# Mutating a minibinder against a PhiE125 gp8 family phage protein

The starting design was a 63-residue minibinder that met its target, a PhiE125 gp8 family phage protein from an unclassified Bradyrhizobium, with a strand and a helix. Structures and outcomes alike were computed, with each effect judged from a predicted interface and none measured.

Target sequence: MDAMTERLDRLVDELRLTPGLTPHLISRVVTDACTRLPSMARAGRAARLDRLVHAESWIDAVLALIELELPMWRPCRLIYDGGEWVCSLSRHPEVPFEFDDTADGRHEVQAIAILLSFVEAKRLLTTTEQASASSVPQVAPSAAAYTFCCDNFG

Starting design: SSRDYTVYIIRFETKDGEIREFRVYPDDSNARSVFLDLLKYADGIITKDIPSLSIEFRRVRAP

Computed backbone of the complex, before any changes:
């Protein structure tokens, strides 16, 4: 059993049961589920996330966290039905939903549903890494080429 | 040549069971801001007795 998988499972259980986000829960997610964000915080690239958490702007905070930790995953669908939200993240936004493996999160609170979808994406990535035993890609991704850079199209 | 653009499709069911659909066509430069606004708008709508809502994000090619 991989230690990351155990941490992610515990996070999911805790998030499913909580009625609302807190700075402590965000700190838990960063500590237990994030591999890139701690180094970005040391480089001063997480100041906006810190401000959003302090302001308790949870939807914005969770989206900022995802952008820093998993920039290739984007929300593609949001559903509310029967008192619950479902958020779907995709790393293949150009593929129809029928052919895309999405990471889904479900909760009564929208921001928590989004955060659960993030944890599910991390679970999917951890499973792939265990099967391949590969490290992260050698080349630093040019995430700037797709980091919401719509302004490079006149 | 053709251009891709983003459309957001908002569907919800009224209390009478009708399905309503709206399309929002943001500027490419505003896509992230419109996305955030739609998420917060959807959260606010749920306080108004709406039984279901869905928002999908699609890219389409301009004719």
């Amino acid at each position: 059993m991989d230690a990351m998988t155990e941490r992610l499972d515990r996070l999911v259980d805790e998030l499913r049961l909580t009625p609302g986000l807190t700075p402590h829960l965000i700190s838990r997610v960063v500590t237990d589920a994030c591999t890139r964000l701690p180094s970005m915080a040391r480089a001063g690239r997480a100041a906006r996330l810190d401000r959003l958490v302090h302001a308790e702007s949870w939807i914005d905070a969770v989206l900022a966290l995802i952008e820093l930790e998993l920039p290739m995953w984007r929300p593609c669908r949001l559903i509310y039905d029967g008192g619950e939200w479902v958020c779907s993240l995709s790393r293949h936004p150009e593929v129809p939903f029928e052919f895309d493996d999405t990471a889904d999160g479900r909760h009564e609170v929208q921001a928590i549903a989004i955060l659960l979808s993030f944890v599910e994406a991390k679970r999917l990535l951890t499973t792939t890494e265990q099967a391949s035993a590969s490290s992260v890609p050698q080349v630093a991704p040019s995430a700037a080429a797709y980091t919401f850079c719509c302004d490079n199209f006149g | 040549s053709s251009r891709d653009y983003t459309v957001y499709i908002i569907r919800f069911e009224t209390k009478d069971g009708e399905i309503r659909e709206f399309r929002v066509y943001p500027d490419d430069s505003n896509a992230r801001s419109v996305f955030l606004d739609l998420l917060k708008y959807a959260d606010g709508i749920i306080t108004k007795d709406i039984p279901s809502l869905s928002i999908e994000f699609r890219r389409v090619r301009a004719p």

The binder's third strand paired with a target strand, its Leu53, Ile55 and Phe57 making backbone hydrogen bonds to target Tyr80, Leu78 and Cys76, respectively. The binder's helix lay across target Ile59, Leu63, Pro75, Leu78 and Trp85, and its Lys40 formed a salt bridge with target Asp60. Each mutant was built on the running best and compared with it.

## Leu53Ile + Glu56Asp

On the binder's pairing strand, Leu53 hydrogen-bonded to target Tyr80, and Glu56 lay against target Arg77 and Phe97. Predicted affinity was much higher, and both mutations were carried forward. Ile53 kept the backbone bond and added packing on target Trp85, while Asp56 formed a salt bridge with Arg77. Either could have helped, and β-branched isoleucine also suits strands.

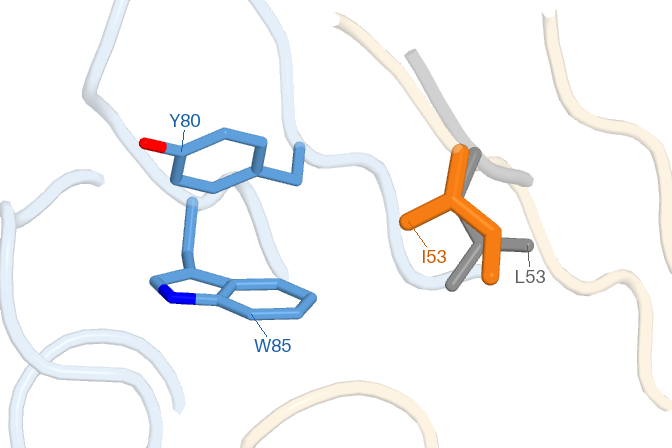
Leu53Ile near target Tyr80 and Trp85, with the old side chain gray, the new one orange and target residues blue. In every panel, a dashed line is a polar contact in that particular model; the discussion ignores those that don't recur across predictions.

## Arg59Leu

Binder Arg59, farther along that strand, only grazed target Pro93. The mutation was predicted to impair binding and was dropped. Leu59 reached target Tyr146 and binder Arg32 gained contact with target Glu67, which leaves the loss unexplained.

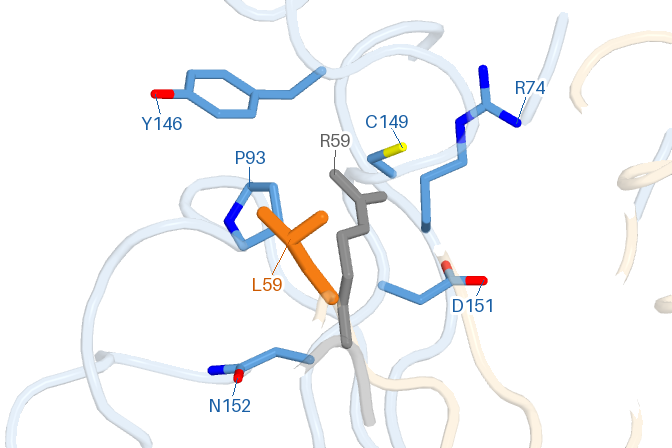
Arg59Leu with target Pro93 and Tyr146.

## Ala42Trp + Ile53Gln

Ala42 in the binder's helix and Ile53 in its strand both touched target Trp85. This mutant was a far poorer predicted binder. It could not be placed reliably on the target; crowding by tryptophan and the loss of a nonpolar contact at 53 are both possible causes.

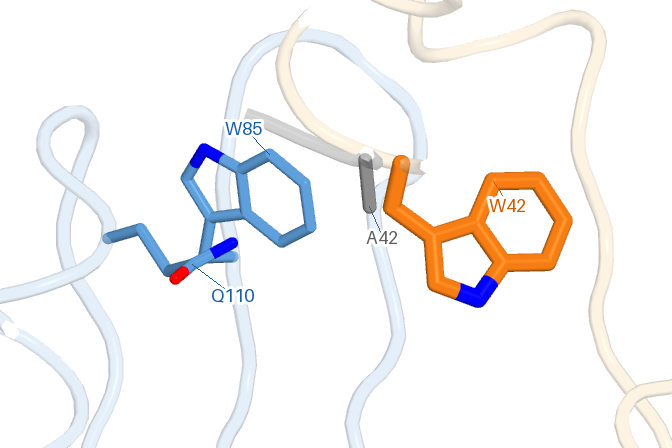
Ala42Trp, laid onto the earlier pose, with target Trp85 and Gln110.

## Leu39Ala

Leu39 of the binder's helix rested on target Ile59 and Leu63, with its backbone hydrogen-bonded to target Gln110. The modelled interaction got stronger, and Ala39 joined the running best. The Gln110 bond survived, and binder Arg32 gained contact with target Glu67 and hydrogen bonds to the backbone of target Pro71 and Trp73. A smaller side chain may have let the helix settle more favorably, despite the lost packing.

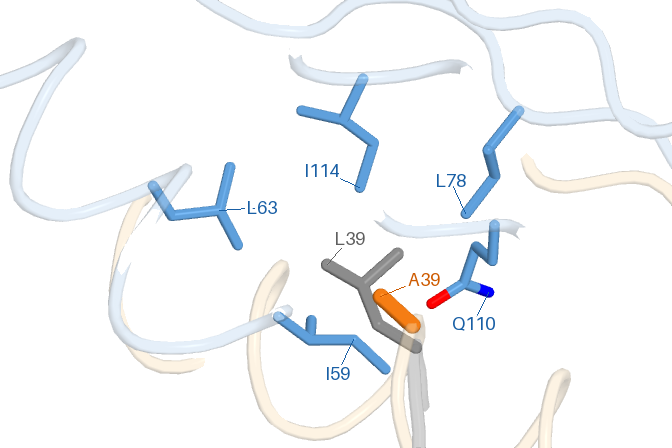
Leu39Ala among target Ile59, Leu63, Leu78 and Gln110.

## Ala42Arg

The methyl group of binder Ala42 sat against target Trp85. Replacing it was predicted to be very harmful. No dependable pose emerged, suggesting that a long, charged side chain did not fit there.

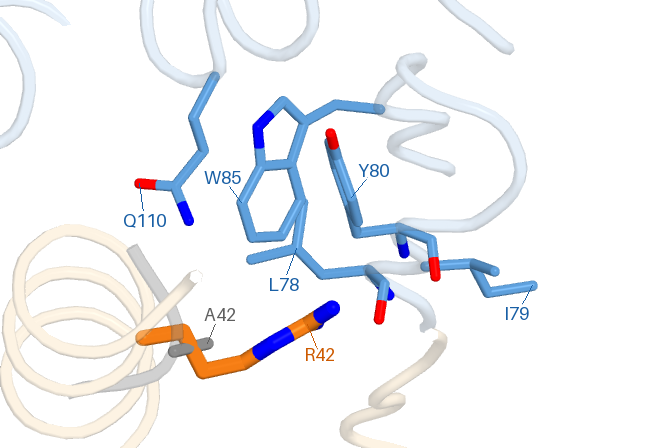
Ala42Arg, laid onto the earlier pose, with target Tyr80, Trp85 and Gln110.

## Arg32Tyr + Ala42Leu

In the binder's helix, Arg32 contacted target Glu67, Pro71 and Trp73, while Ala42 touched target Trp85. Predicted affinity fell steeply. Tyr32 traded arginine's hydrogen bonds for one to the backbone of target Leu63. Leu42 still touched Trp85, but binder Ile53 no longer did. Crowding at 42 would fit the earlier mutants, though tyrosine may share the blame.

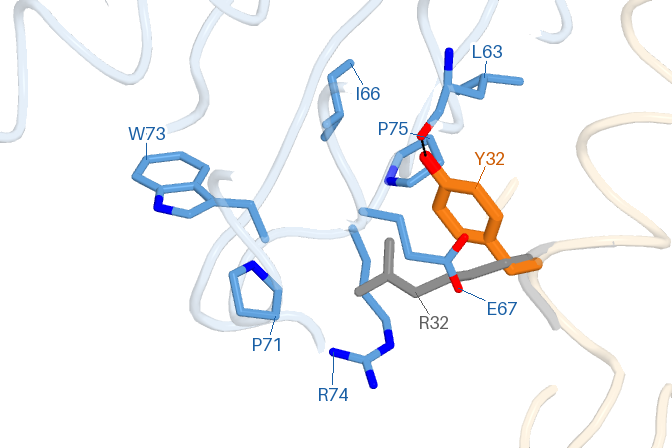
Arg32Tyr with target Leu63, Glu67, Pro71, Trp73 and Pro75.

## Ile53Tyr + Asp56Tyr

Binder Ile53 packed against target Trp85, and Asp56 paired with the charge of target Arg77. The modelled interaction became much weaker. Tyr53 lost the Trp85 contact, and Tyr56 lay on target Arg77 and Ile79 without a salt bridge. Binder Ile55 also came off target Leu78, so the rings probably disturbed the strand's fit.

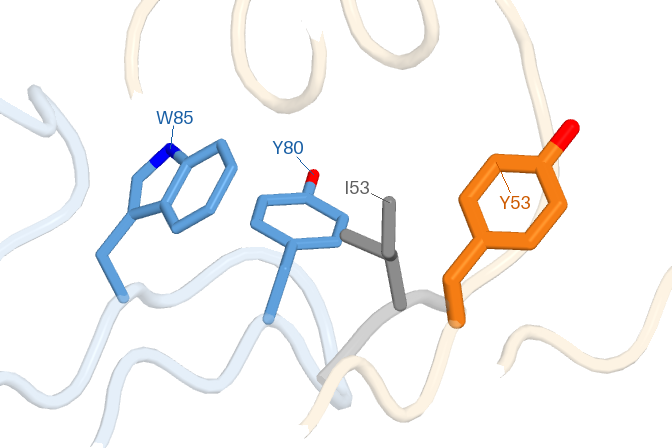
Ile53Tyr beside target Tyr80 and Trp85.

## Phe35Tyr + Phe57Tyr

Phe35 in the binder's helix covered target Leu63, Pro75 and Leu78, and Phe57 in its strand lay on target Cys76. Adding two hydroxyls gave a poorer predicted binder. Those contacts persisted, and Tyr57 also reached target Pro93. Burying a hydroxyl in the nonpolar patch at 35 might be costly, but that mutation was not tried alone.

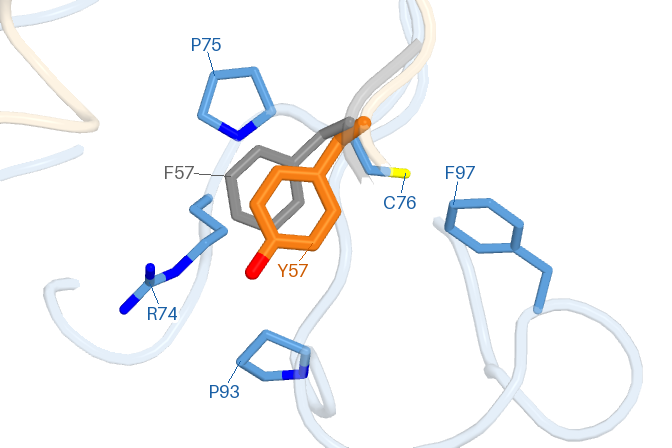
Phe57Tyr with target Cys76 and Pro93.

## Ile46Leu + Ile53Thr

Ile46, in a binder loop, touched target Tyr80 and Trp85, sharing the latter with binder Ile53. Predicted affinity was lower. Both replacements kept the same partners, so any explanation is tentative: threonine offers less nonpolar surface, and leucine has a different shape.

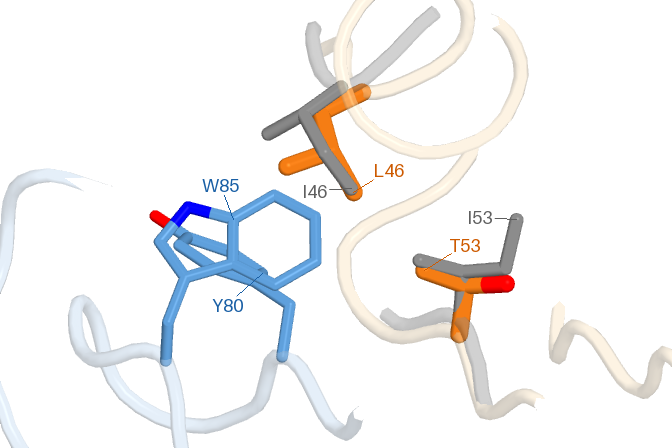
Ile46Leu + Ile53Thr against target Tyr80 and Trp85.

## Ile55Met

In the middle of the binder's pairing strand, Ile55 met target Leu78 through both backbone and side chain. The mutation was predicted to impair binding severely. Met55 retained both contacts, although binder Arg32 lost its bond to target Trp73. Flexible, unbranched methionine may have supported the strand less well.

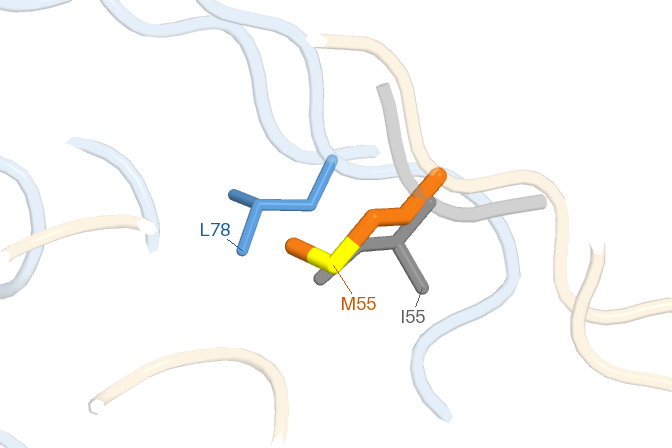
Ile55Met next to target Leu78.

## Ile55Val

This mutation shortened binder Ile55, the partner of target Leu78, by one carbon. The modelled interaction weakened. Val55 kept the backbone bond but lost the side-chain packing. Together with methionine, this suggests that the site needed both isoleucine's branching and its reach.

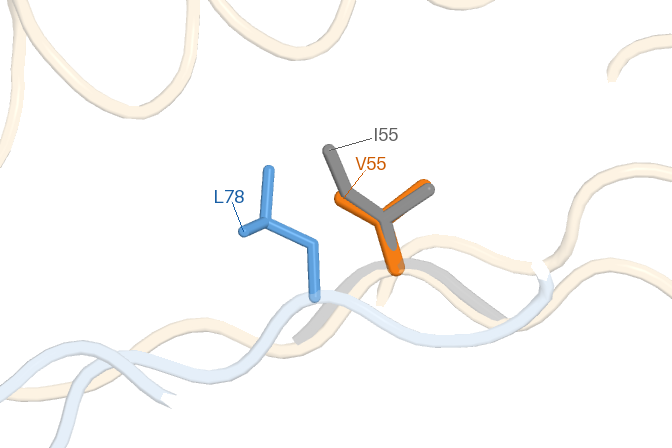
Ile55Val next to target Leu78.

## Leu36Asp

Leu36 of the binder's helix nestled among target Ile59, Asp60 and Leu63. The mutant was a much poorer predicted binder. The pose shifted, and Asp36 lost Ile59 while sitting close to Asp60. Charge repulsion and reduced nonpolar packing probably both contributed.

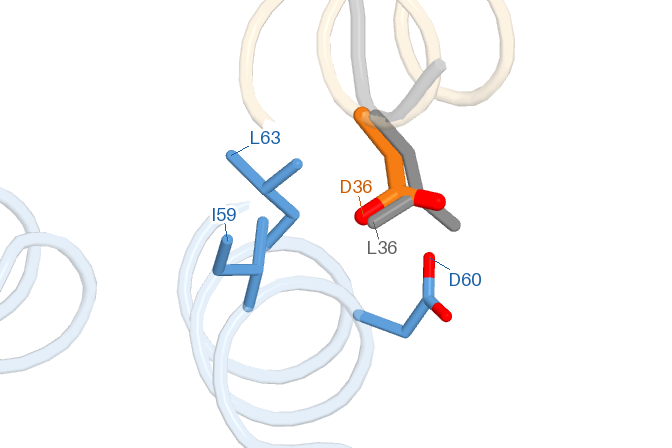
Leu36Asp with target Ile59, Asp60 and Leu63, the old binder laid onto the new pose.

## Ala39Asn

Binder Ala39 contributed a backbone hydrogen bond to target Gln110. Predicted affinity dropped sharply. The complex had no trustworthy arrangement, perhaps because a larger, polar side chain was ill suited to this largely nonpolar site.

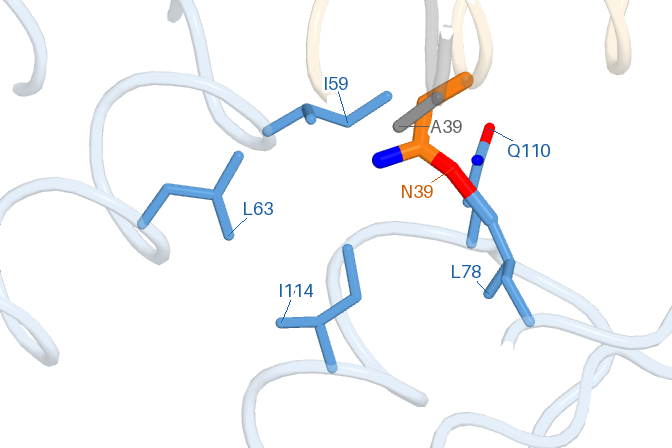
Ala39Asn among target Ile59, Leu63, Leu78 and Gln110.

## Ala39Gly + Ser54Leu

Binder Ala39 bonded to target Gln110, while Ser54 on the pairing strand only brushed target Leu78 and Ile79. The pair was predicted to be very harmful. Gly39 kept the bond and Leu54 packed on target Arg77 and Ile79, but binder Asp43 lost target Ile59 and Gln110. Glycine may have loosened the helix, though leucine's part cannot be separated out.

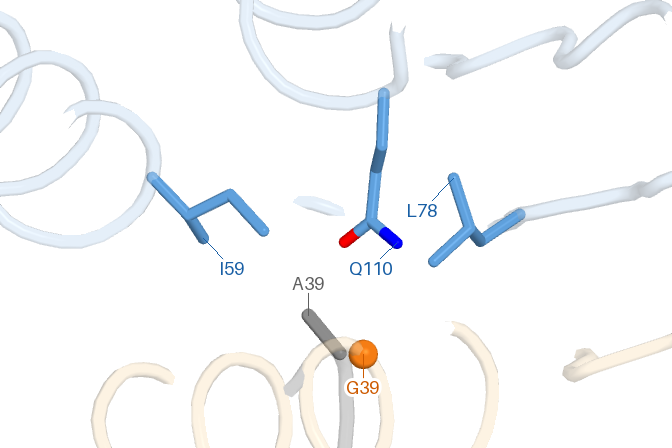
Ala39Gly with target Ile59, Leu78 and Gln110.

## Ala31Met

Ala31 in the binder's helix made scant contact with target Arg74. The mutation was predicted to be harmless but brought no gain, and was not kept. Met31 did pack against Arg74, so an added contact at this edge apparently counted for little.

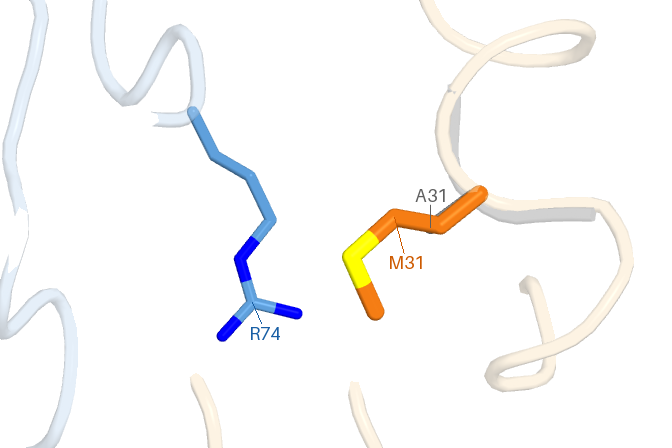
Ala31Met beside target Arg74.

## Arg32Thr + Phe57Lys

Binder Arg32 touched target Glu67 and bonded to target Pro71 and Trp73, close to the like charge of target Arg74; binder Phe57 lay on target Cys76. Predicted affinity was essentially unchanged, and the running best stood. Thr32 gave up the hydrogen bonds, while Lys57 kept the backbone pairing and packing with Cys76. Either neither old side chain was essential, or opposing effects cancelled.

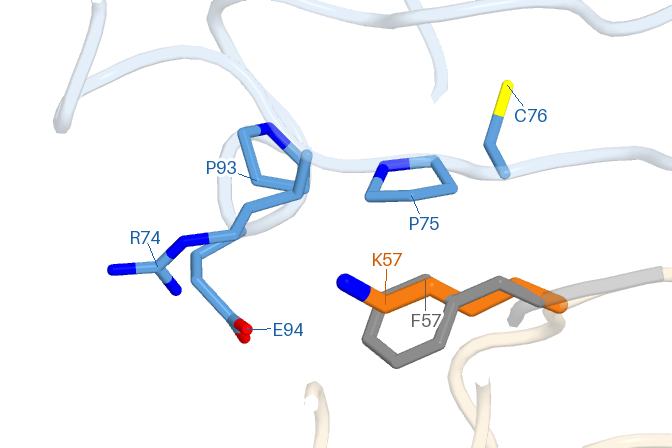
Phe57Lys with target Arg74, Pro75 and Cys76.

## Asp43Gln + Phe57Arg

Asp43 in the binder's helix touched target Ile59 and Gln110, and binder Phe57 paired with target Cys76. These mutations were predicted to improve binding, and both were carried forward. Gln43 touched only Gln110, while Arg57 held on to Cys76 despite the nearby positive charge of target Arg74. The contacts offer no clear explanation, though removing a negative charge near nonpolar Ile59 might have helped.

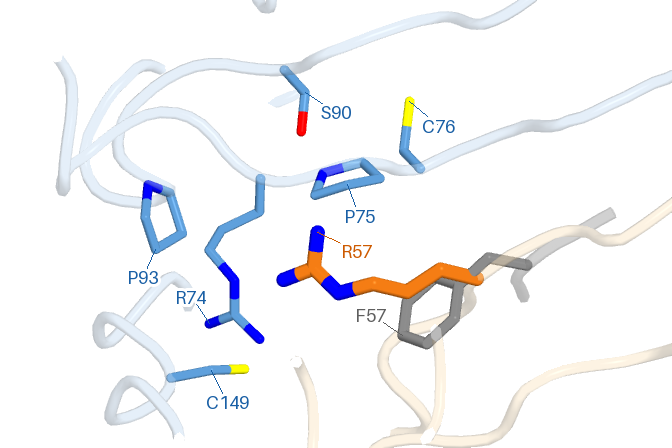
Phe57Arg with target Arg74, Cys76 and Ser90.

## Phe12Tyr + Ile46Val

Phe12, in the binder's first strand, had no consistent target contact, whereas binder Ile46 touched target Tyr80 and Trp85. The modelled interaction stayed about the same, and neither mutation was kept. Tyr12 remained off the interface and Val46 reached both rings, suggesting that a smaller branched residue sufficed there.

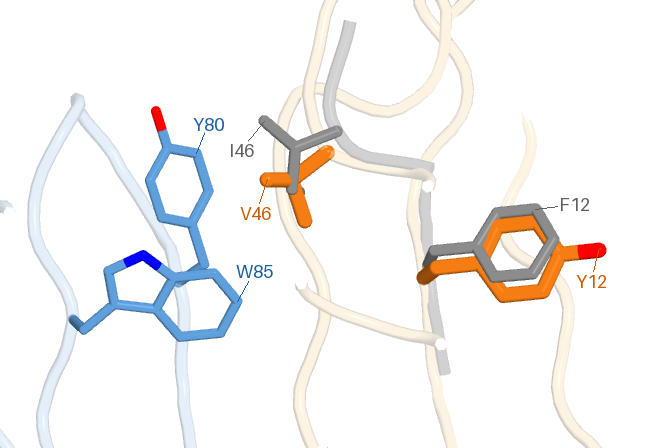
Phe12Tyr + Ile46Val, with target Tyr80 and Trp85.

## Thr6Ile + Ala39Leu

Thr6 in the binder's first strand made no lasting target contact, and binder Ala39 bonded to target Gln110. The result was a far poorer predicted binder. Ile6 stayed clear of the target. Leu39 packed on target Ile59, Leu78 and Gln110, but binder Arg32 lost its bond to target Pro71. This fits the earlier preference for alanine, although an effect of Ile6 on the fold remains possible.

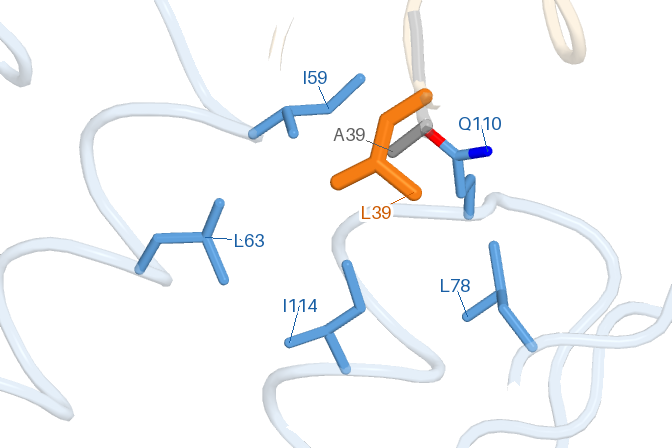
Ala39Leu among target Ile59, Leu63, Leu78 and Gln110.

## The overall best design

The best design carried Leu39Ala + Asp43Gln + Leu53Ile + Glu56Asp + Phe57Arg. Its predicted affinity was much higher than the starting design's, and its interface was modelled with confidence.

Final design: SSRDYTVYIIRFETKDGEIREFRVYPDDSNARSVFLDLAKYAQGIITKDIPSISIDRRRVRAP

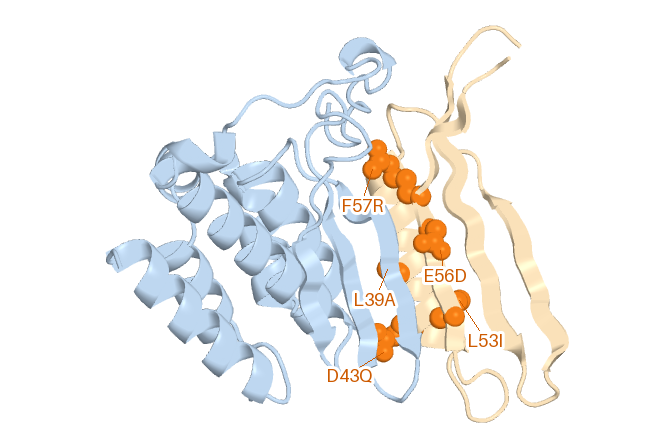
The final complex, with the target pale blue, the binder pale orange and side chains that differ from the start as orange spheres.

## What this target wants from a binder

The predictions favor a strand paired through binder positions 53, 55 and 57 with target Tyr80, Leu78 and Cys76. Isoleucine did best at 55, and Ile53 with Asp56 was the best combination tried at those sites. Position 57 appeared more permissive, accepting lysine or arginine alongside other mutations.

On the binder's helix, the predictions favor nonpolar Phe35 and Leu36 over the patch around target Leu63, with small alanines at 39 and 42. The best design also kept Lys40 opposite target Asp60, Gln43 against target Gln110, and a branched nonpolar residue at 46 on target Tyr80 and Trp85.

The predictions argue against larger side chains at binder positions 39 and 42, a negative charge at 36, and methionine or valine at 55. Extra contacts alone were a poor guide, since several mutants gained them with no rise in predicted affinity.